# Nanobody against a Chloroflexota ATP-binding protein: interface notes

The most distinctive feature of this site is a single aspartate in a loop of the target, an ATP-binding protein from Chloroflexota. The binder is a nanobody. Every structure and every binding outcome on this page is computed, not measured, and whether any of these designs really binds is unknown.

Target sequence: MPGNLRGQLEEARRRREVEQREFERQQAALHNGDIARGVHQRILIVGPCASGKSALVEALRQQGYNAHSAAQEHSHVKTMWLMNKPSHLIYLEVGIEAIKRRRNISWGAEYLQEENLRLAHARVHADCIINTDNLTPEQVVARALTFLHEAGLRE

Starting nanobody sequence: QVQLQESGGGLVQAGGSLRLSCTVSGRTSSTHKMGWFRQAAGKGREFVAAMRYETGGTYHTDSVKGRFTISKDSAKNTMYLQMNSLKPEDTAVYYCAHLTRTSSGNTTRRKYNWGQGTQVTVSS

Predicted structure:
């Protein structure tokens, strides 16, 4: 096949495979890790692409929290986040101008709006919503930690 | 403003059962979250169990897992804590909590509204 078409097909397949592996990893964590840890409280982070989910998850894990993320922004199942059974849900908000500064990208507000629609159910149930537009990653972590300390979770 | 009323506490022998109730009145949202905390004499308040009221997801601290069950009756705006296989270590004042979202600056987060508490005493 021509390189352009084959490349497009391979990228689409890779994307689907990444999404499927992430889903399977989340299911395995629910089964294996949660059973082993009992009622250990689970913190789930959701938000649009470029909102800083992975950085926050890593920072919270380094502090000893059972933190995870889910790709709710890519799911047509509005309640997918519930499968993680999170005791605490943190929602990271981001506006298009902040995304452009962080990623130097050109995709428009319509793509972000589509992600926000997929996230709407999680947002109305979130225990903590952090608007990240004018915050550094360290400041986002500090806001999340303040919330978790108030919720009675360990330091 | 939300008002919480707990009931169902009392004295029970080890191995026994009690059911606590928490009735909510006042303005609530459909996405509210409720929970139970307890405070033993001379100790801090600790988390026991919570639920997301609309979706039914429940969470328990390790020491009560398998013994305590949180549930609800939506028609009565009431949350329950069924406590089975009670141990002397479960002796405490049990507080109902209703969690509402409040915003300050760039953060919206749930904050607690507490009930007055109900005493549970488990004798050996």
């Amino acid at each position: 096949m021509p390189g352009n078409l084959r490349g497009q097909l391979e990228e689409a397949r890779r994307r689907r495979e990444v999404e499927q592996r992430e889903f399977e990893r989340q299911q395995a964590a629910l089964h294996n890790g949660d059973i082993a840890r009992g009622v250990h409280q689970r913190i789930l982070i959701v938000g649009p692409c470029a909102s800083g989910k992975s950085a926050l998850v890593e920072a919270l894990r380094q502090q000893g929290y059972n933190a995870h993320s889910a790709a709710q922004e890519h799911s047509h199942v509005k309640t997918m986040w519930l499968m993680n059974k999170p005791s605490h849900l943190i929602y990271l908000e981001v506006g298009i101008e902040a995304i452009k500064r962080r990623r130097n990208i050109s995709w428009g507000a319509e793509y972000l709006q589509e992600e926000n629609l997929r996230l709407a159910h999680a947002r109305v149930h979130a225990d903590c919503i952090i608007n990240t537009d004018n915050l550094t990653p360290e400041q986002v972590v500090a806001r999340a930690l303040t919330f978790l300390h108030e919720a009675g979770l360990r330091e | 403003q939300v008002q919480l009323q707990e009931s169902g506490g009392g004295l029970v022998q080890a191995g026994g059962s009690l059911r606590l109730s928490c009735t909510v009145s006042g303005r609530t949202s459909s996405t509210h979250k409720m929970g139970w905390f307890r405070q033993a004499a001379g100790k801090g308040r600790e988390f026991v169990a919570a639920m997301r009221y609309e979706t039914g997801g429940t969470y328990h601290t390790d020491s009560v897992k398998g013994r305590f069950t949180i549930s609800k009756d939506s028609a009565k705006n009431t949350m329950y804590l069924q406590m089975n296989s009670l141990k002397p270590e479960d002796t405490a004042v049990y507080y109902c909590a209703h969690l509402t979202r409040t915003s300050s600056g760039n953060t919206t987060r749930r904050k607690y509204n507490w009930g007055q508490g109900t005493q549970v005493t488990v004798s050996s």

Numbering simply counts along each chain, so the nanobody numbers do not follow an antibody scheme.

The aspartate is target D127. In the starting design three basic binder residues form salt bridges with it: K33 in CDR1, R52 in CDR2 and R110 in CDR3. Around it, the target offers a loop (K85, P86, S87), a helical stretch (R123, V124, H125), a strand (C128 to N131) and a second helical region with R143, F147, E150 and A151. Binder R52 and Y59 reach the backbone of the P86 loop, R101 reaches the backbone of R123 and V124, and N106 and T108 pair backbone to backbone with target N131 and I129. Binder R109 forms a salt bridge with E150, and Y112 reaches A151. Each design below is compared with the best design so far, which at first is the starting one.

1. With Y59W in place, the binder is predicted to underperform the best design so far, which stays as it was. Y59, in CDR2, hydrogen-bonds to the backbone of target P86 and packs against P86 and S87. W59 rests on Q41, S87 and L153 instead, and N106 in CDR3 no longer packs against N131 and L135. The lost hydrogen bond is a likely part of the cost, since the larger aromatic ring does not replace it here.

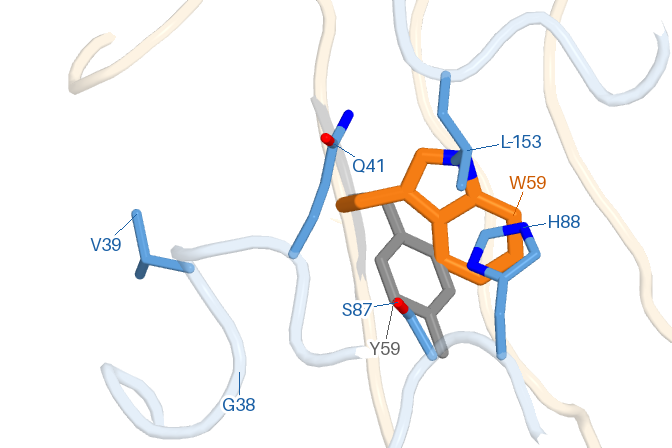
Y59W near target Q41, S87 and L153, with the old side chain gray, the new one orange, the target's residues blue, and the old binder laid onto the new pose. These views use one predicted model apiece and draw its polar contacts as dashes; the discussion ignores those that don't recur across predictions.

2. K33Y in the binder, compared with the best design so far, produces much looser predicted binding, and the replacement is dropped. K33, in CDR1, hydrogen-bonds to the backbone of target S87 and forms a salt bridge with D127. The modelling gives no dependable placement for the Y33 version, so its contacts cannot be read. Tyrosine has no positive charge to offer D127, which probably matters.

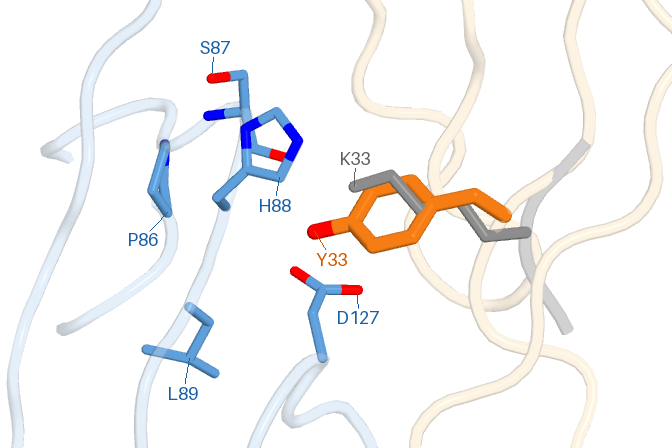
K33Y beside target S87 and D127, with the variant laid onto the earlier design's pose.

3. After R101I, the predicted affinity for the target is far lower, so R101 stays. This CDR3 arginine hydrogen-bonds to the backbone of target R123 and V124, even though its charge sits close to the like charge of R123. The modelled complex is too uncertain to show where I101 goes. An isoleucine side chain cannot hydrogen-bond, so losing those two links is a plausible reason.

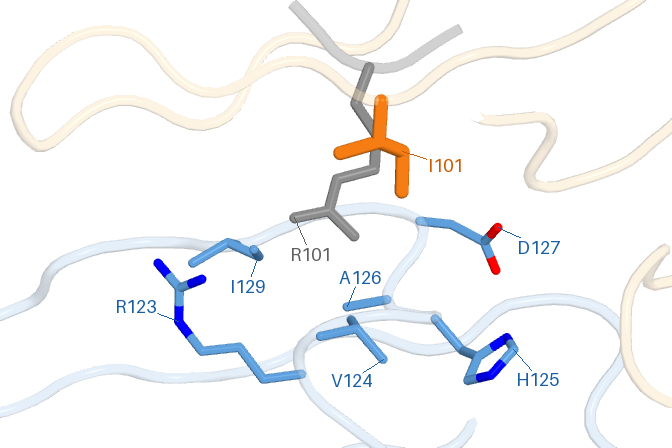
R101I beside target R123, V124 and H125, with the variant laid onto the earlier design's pose.

4. G57L vs. the best design so far: much stronger, by prediction, and G57L is carried forward. G57, in CDR2, has no steady contact with the target. L57 packs against K85 and P86, in the same loop that Y59 touches. Elsewhere R101 gains packing on V124, while N106 loses its packing on N131. The likely gain is nonpolar surface where glycine has no side chain to offer.

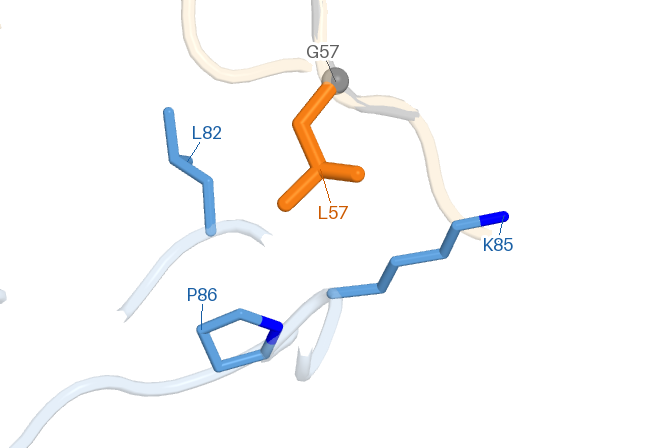
G57L against target K85 and P86, with the old binder laid onto the new pose.

5. Entry — R110M, binder against the target: a large predicted regression from the best design so far, which is kept. R110, in CDR3, forms a salt bridge with D127, hydrogen-bonds to the backbone of H125, and pairs backbone to backbone with D127. M110 still packs against D127 but makes none of those bonds. The binder's pose shifts, R101 leaves V124, R109 leaves C128, and F47 settles on Q41. An uncharged side chain facing an aspartate is the probable weakness.

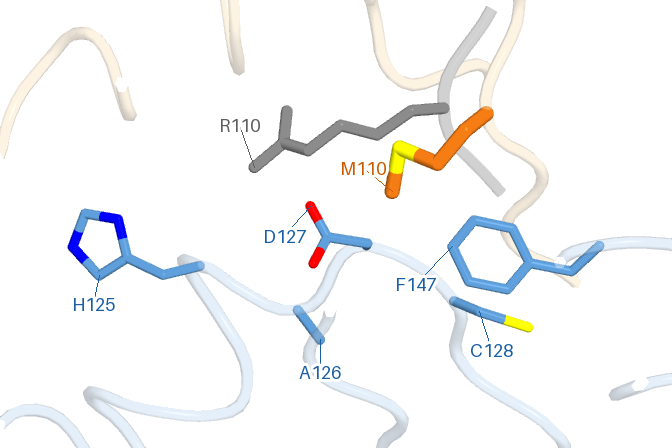
R110M at target D127, with H125 and C128 nearby.

6. Predicted binding of this binder to the target, given N106D + T108V + R109A, rises, and all three CDR3 replacements are carried forward. D106 keeps the backbone pairing with N131 and the packing on L135, and exchanges a hydrogen bond to R143 for a salt bridge with it. V108 keeps T108's backbone pairing with I129 and its packing there. A109 gives up the salt bridge with E150 and is left with only slight contact with D127, C128 and F147. Some contacts from R52, L57 and Y59 to the P86–S87 loop also disappear. The new acid opposite R143 is a reasonable candidate for the gain, but the three changes arrive together and none can be credited alone.

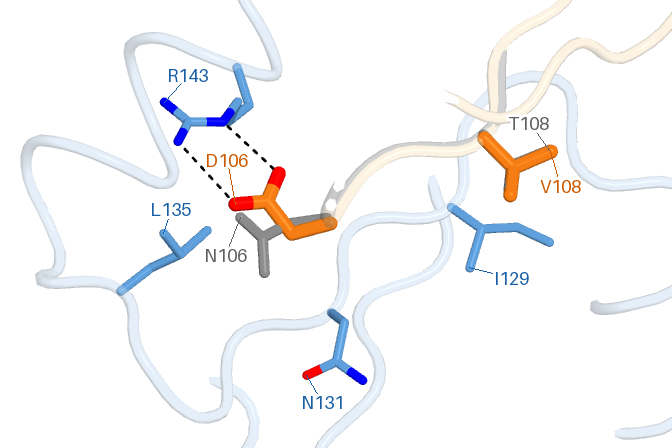
N106D and T108V near target I129, N131, L135 and R143.

7. With R110K in place, the binder is predicted to fall far short of the best design so far, so R110 remains. K110 keeps the backbone pairing with D127 and the packing on it, but not the salt bridge or the hydrogen bond to the backbone of H125. The pose shifts again: R101 loses its bond to the backbone of A126, and K111 loses a salt bridge with E150. Lysine carries the same charge as arginine, so positive charge alone does not seem to be enough at this position.

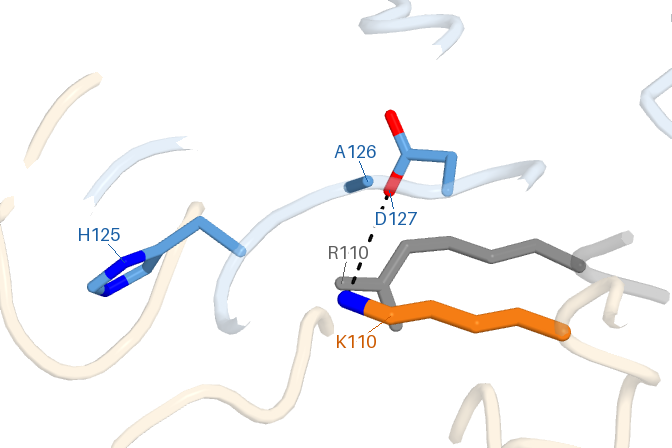
R110K at target D127, with H125 and A126 nearby.

8. R52K in the binder, compared with the best design so far, produces much looser predicted binding, and R52 is retained. R52, in CDR2, packs against target W81, hydrogen-bonds to the backbone of P86 and H125, and forms a salt bridge with D127. K52 holds no steady contact with the target. The pose moves, T31 loses V124 and H125, and Y59 turns up against E24 and Q27. Lysine keeps the charge but is a smaller group with fewer ways to hydrogen-bond, which may be why it cannot stand in for arginine.

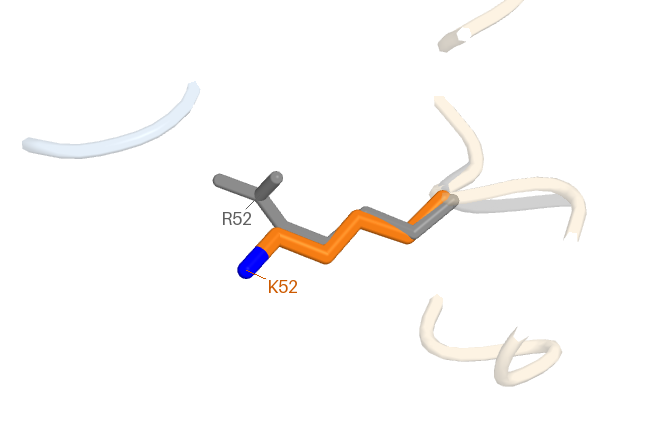
R52K with the old binder laid onto the new pose, where no target residue lies close enough to be drawn.

9. After V108P, the predicted affinity for the target is far lower, and V108 stays. In the model, P108 still pairs with the backbone of I129 and packs on it, so the local contacts do not explain the result. The damage appears around it: D106 loses its backbone pairing with N131 and its packing on L135, R52 loses the backbone of P86, and the pose shifts. Proline's rigid ring may disturb the neighbouring loop.

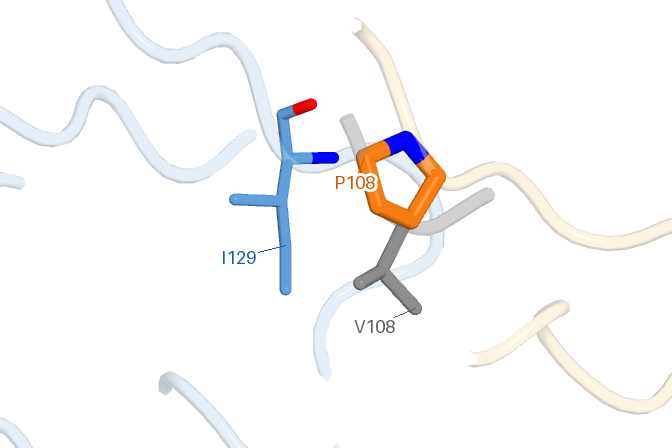
V108P beside target I129, with the old binder laid onto the new pose.

10. R101I vs. the best design so far: much weaker, by prediction, so R101 is kept. This is the replacement from the third design, now tried alongside L57, D106, V108 and A109. Here R101 hydrogen-bonds to the backbone of R123, V124 and A126 and packs against V124. Once more I101 has no trustworthy modelled position. The inference is the same as before: a side chain without hydrogen-bonding groups cannot serve this stretch of exposed backbone.

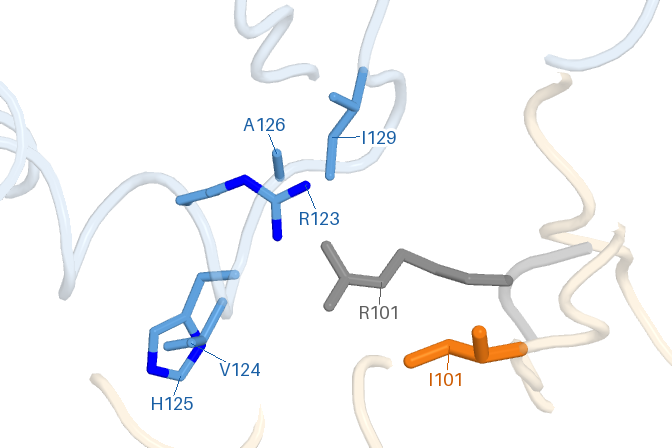
R101I beside target R123, V124 and A126, with the variant laid onto the earlier design's pose.

11. Entry — A109H, binder against the target: a large predicted regression from the best design so far, and A109 stays. Locally the replacement looks productive, because H109 packs against C128 and F147 and hydrogen-bonds to E150, where A109 hardly makes contact. Elsewhere, T31 loses the backbone of V124, R52 that of P86, and R101 that of R123. A bulkier side chain may disturb these other contacts, although the contacts alone do not settle the cause.

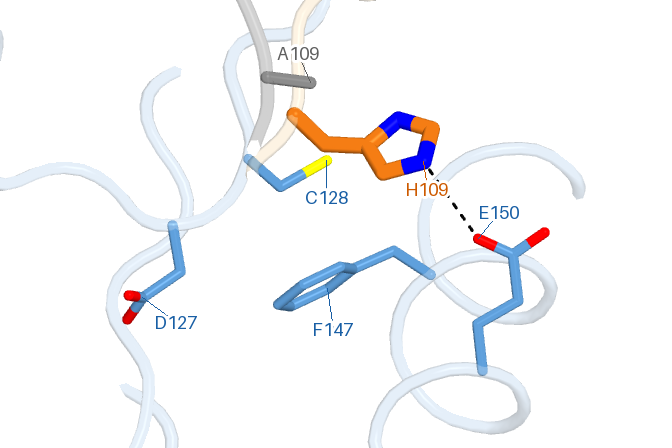
A109H near target C128, F147 and E150, with the old binder laid onto the new pose.

12. Predicted binding of this binder to the target, given R52T, drops sharply, and R52 is kept. T52 packs against H125 but loses W81, the hydrogen bonds to the backbone of P86 and H125, and the salt bridge with D127. The pose shifts and T31 comes away from V124 and H125. Threonine is short and uncharged, so it probably cannot cover what the arginine does.

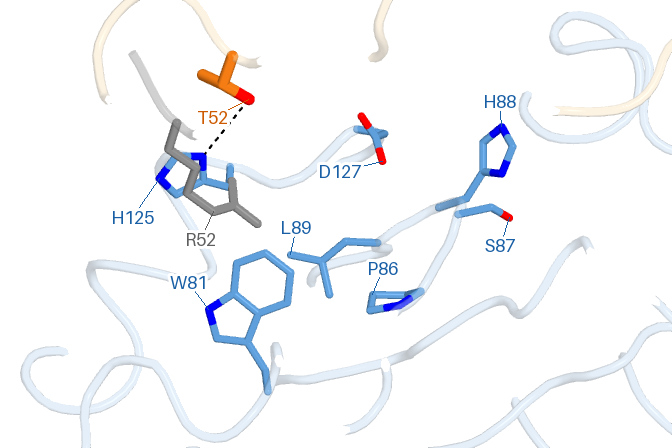
R52T near target W81, P86, H125 and D127.

13. With Y59W in place, the binder is predicted to outbind the best design so far, and W59 is carried forward. This is the replacement from the first design, now made beside L57 and the three CDR3 changes. W59 again gives up the hydrogen bond to the backbone of P86, but this time it packs against H40 and S87. R52 gains a hydrogen bond to the backbone of S87, and L57 regains P86. Tryptophan's value seems to depend on its surroundings, though the contacts do not show which earlier change makes the difference.

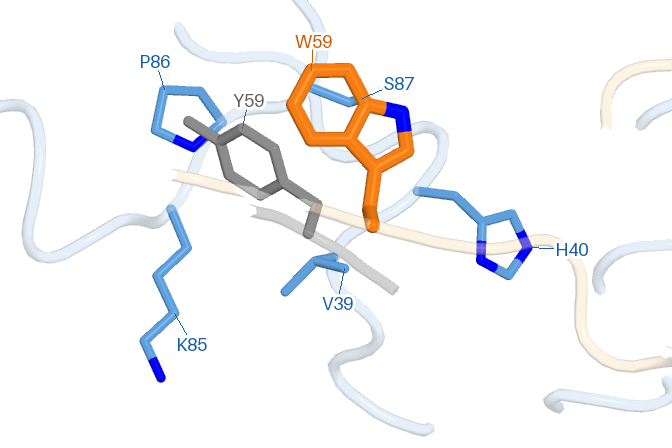
Y59W near target H40, P86 and S87.

14. W59Y + R101Y + R110K in the binder, compared with the best design so far, produces much looser predicted binding, and none of the three is kept. Y59 retains only S87. Y101 hardly meets V124 and A126 and makes none of R101's hydrogen bonds. K110 bonds to the backbone of A126 and still pairs with D127's backbone, but has no salt bridge. The pose shifts, and T31 and R52 lose backbone contacts. R110K is also costly by itself in the seventh design, so it probably contributes, but the shares of the three cannot be separated.

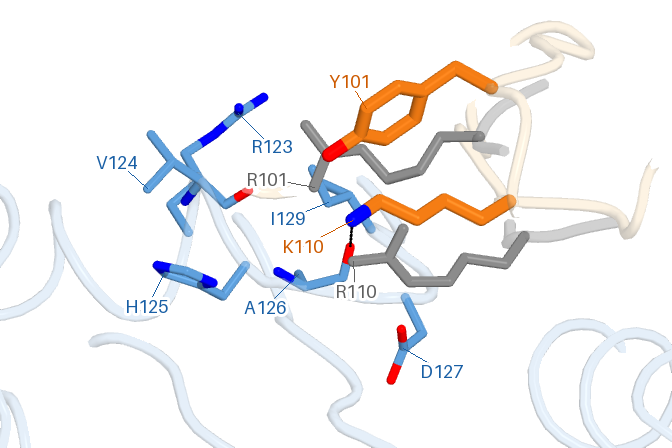
R101Y and R110K near target R123, V124, A126 and D127.

15. After E54H, the predicted affinity for the target is far lower, so E54 stays. E54, in CDR2, hydrogen-bonds to target H125 and packs against it. H54 scarcely reaches it. The pose shifts: H32 and T55 move onto H125, H32 also hydrogen-bonds to D127, and T31 loses V124 and H125. An acid is a natural partner for a histidine, and giving up that pairing is a likely part of the loss.

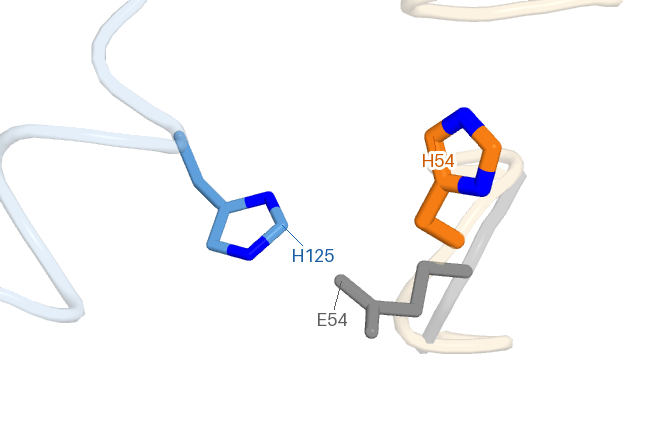
E54H facing target H125.

16. T31R + L57Y + R101K vs. the best design so far: much weaker, by prediction, and all three are dropped. Before the change, T31 touches V124 and H125, L57 packs against K85 and P86, and R101 bonds to the backbone of R123, V124 and A126. No reliable pose emerges for the variant, so the new contacts are unknown. The result cannot be assigned to any one replacement, and the contacts offer no explanation.

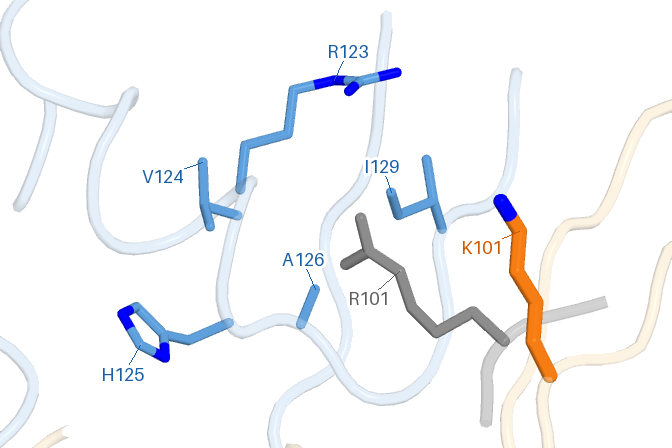
R101K near target R123, V124 and A126.

17. Entry — L57E + A109T + R110F, binder against the target: a large predicted regression from the best design so far, which stands. L57 gives up a nonpolar side chain for an acid, A109 becomes slightly larger and polar, and R110 loses its charge. Again the modelled pose is too uncertain to read. R110F removes the positive partner of D127, a plausible contributor given the results for methionine and lysine there, but the three effects are not separated.

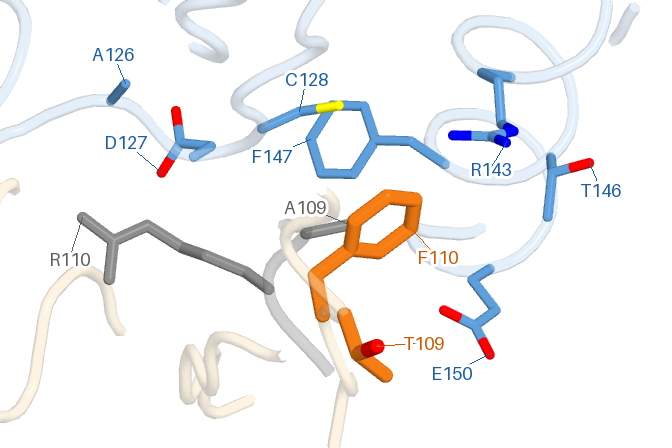
A109T and R110F near target D127, C128, F147 and E150.

The best design overall is the one reached with the second Y59W. It carries G57L + Y59W + N106D + T108V + R109A, and its predicted binding is much stronger than that of the starting design.

Final nanobody sequence: QVQLQESGGGLVQAGGSLRLSCTVSGRTSSTHKMGWFRQAAGKGREFVAAMRYETGLTWHTDSVKGRFTISKDSAKNTMYLQMNSLKPEDTAVYYCAHLTRTSSGDTVARKYNWGQGTQVTVSS

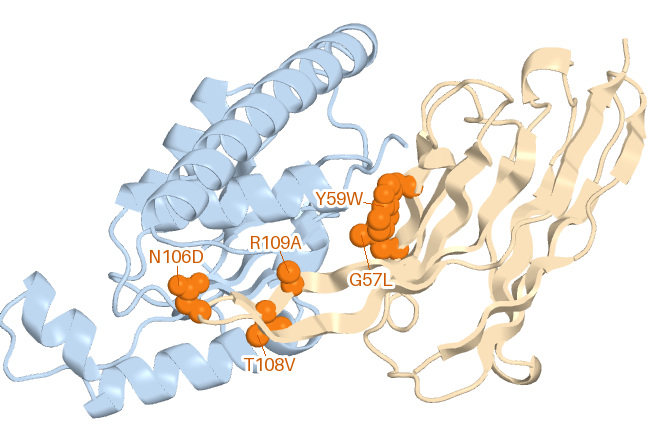
The whole final complex, with the target pale blue, the binder pale orange, and the side chains that differ from the start shown as orange spheres.

What this target wants from a binder, as far as the predictions go, is first of all an answer to D127. K33, R52 and R110 all form salt bridges with it in the final design. Arginine is favored at 52 over lysine and threonine, and at 110 over methionine and lysine, so charge alone does not appear to be enough at either place. Phenylalanine at 110 also fails, but only in company. At 33, only tyrosine is tried against lysine, and it does poorly.

Position 101 favors a long side chain that can hydrogen-bond to the backbone of R123, V124 and A126. Isoleucine fails there twice; tyrosine and lysine fail only within combinations. Position 54 favors an acid facing H125, with histidine the only alternative tried.

Along the K85–S87 loop, a nonpolar side chain at 57 is favored over none. Tyrosine and glutamate there appear only in losing combinations, so their own effects remain open. At 59, tryptophan is favored in the later background but not in the original one, which is a reason to retest a replacement after its surroundings change.

In CDR3, aspartate at 106 facing R143, valine at 108 and alanine at 109 are favored as a set, not individually. Proline at 108 is best avoided, and so is histidine at 109, despite the contacts it adds. T55 and Y112 also touch the target but are never varied, and T31 is varied only in combination, so their importance is untested. The broad advice the predictions favor is to keep the arginines and the acid at 54, add nonpolar surface against the K85–P86 loop, and judge a replacement by the whole interface as well as its own contacts.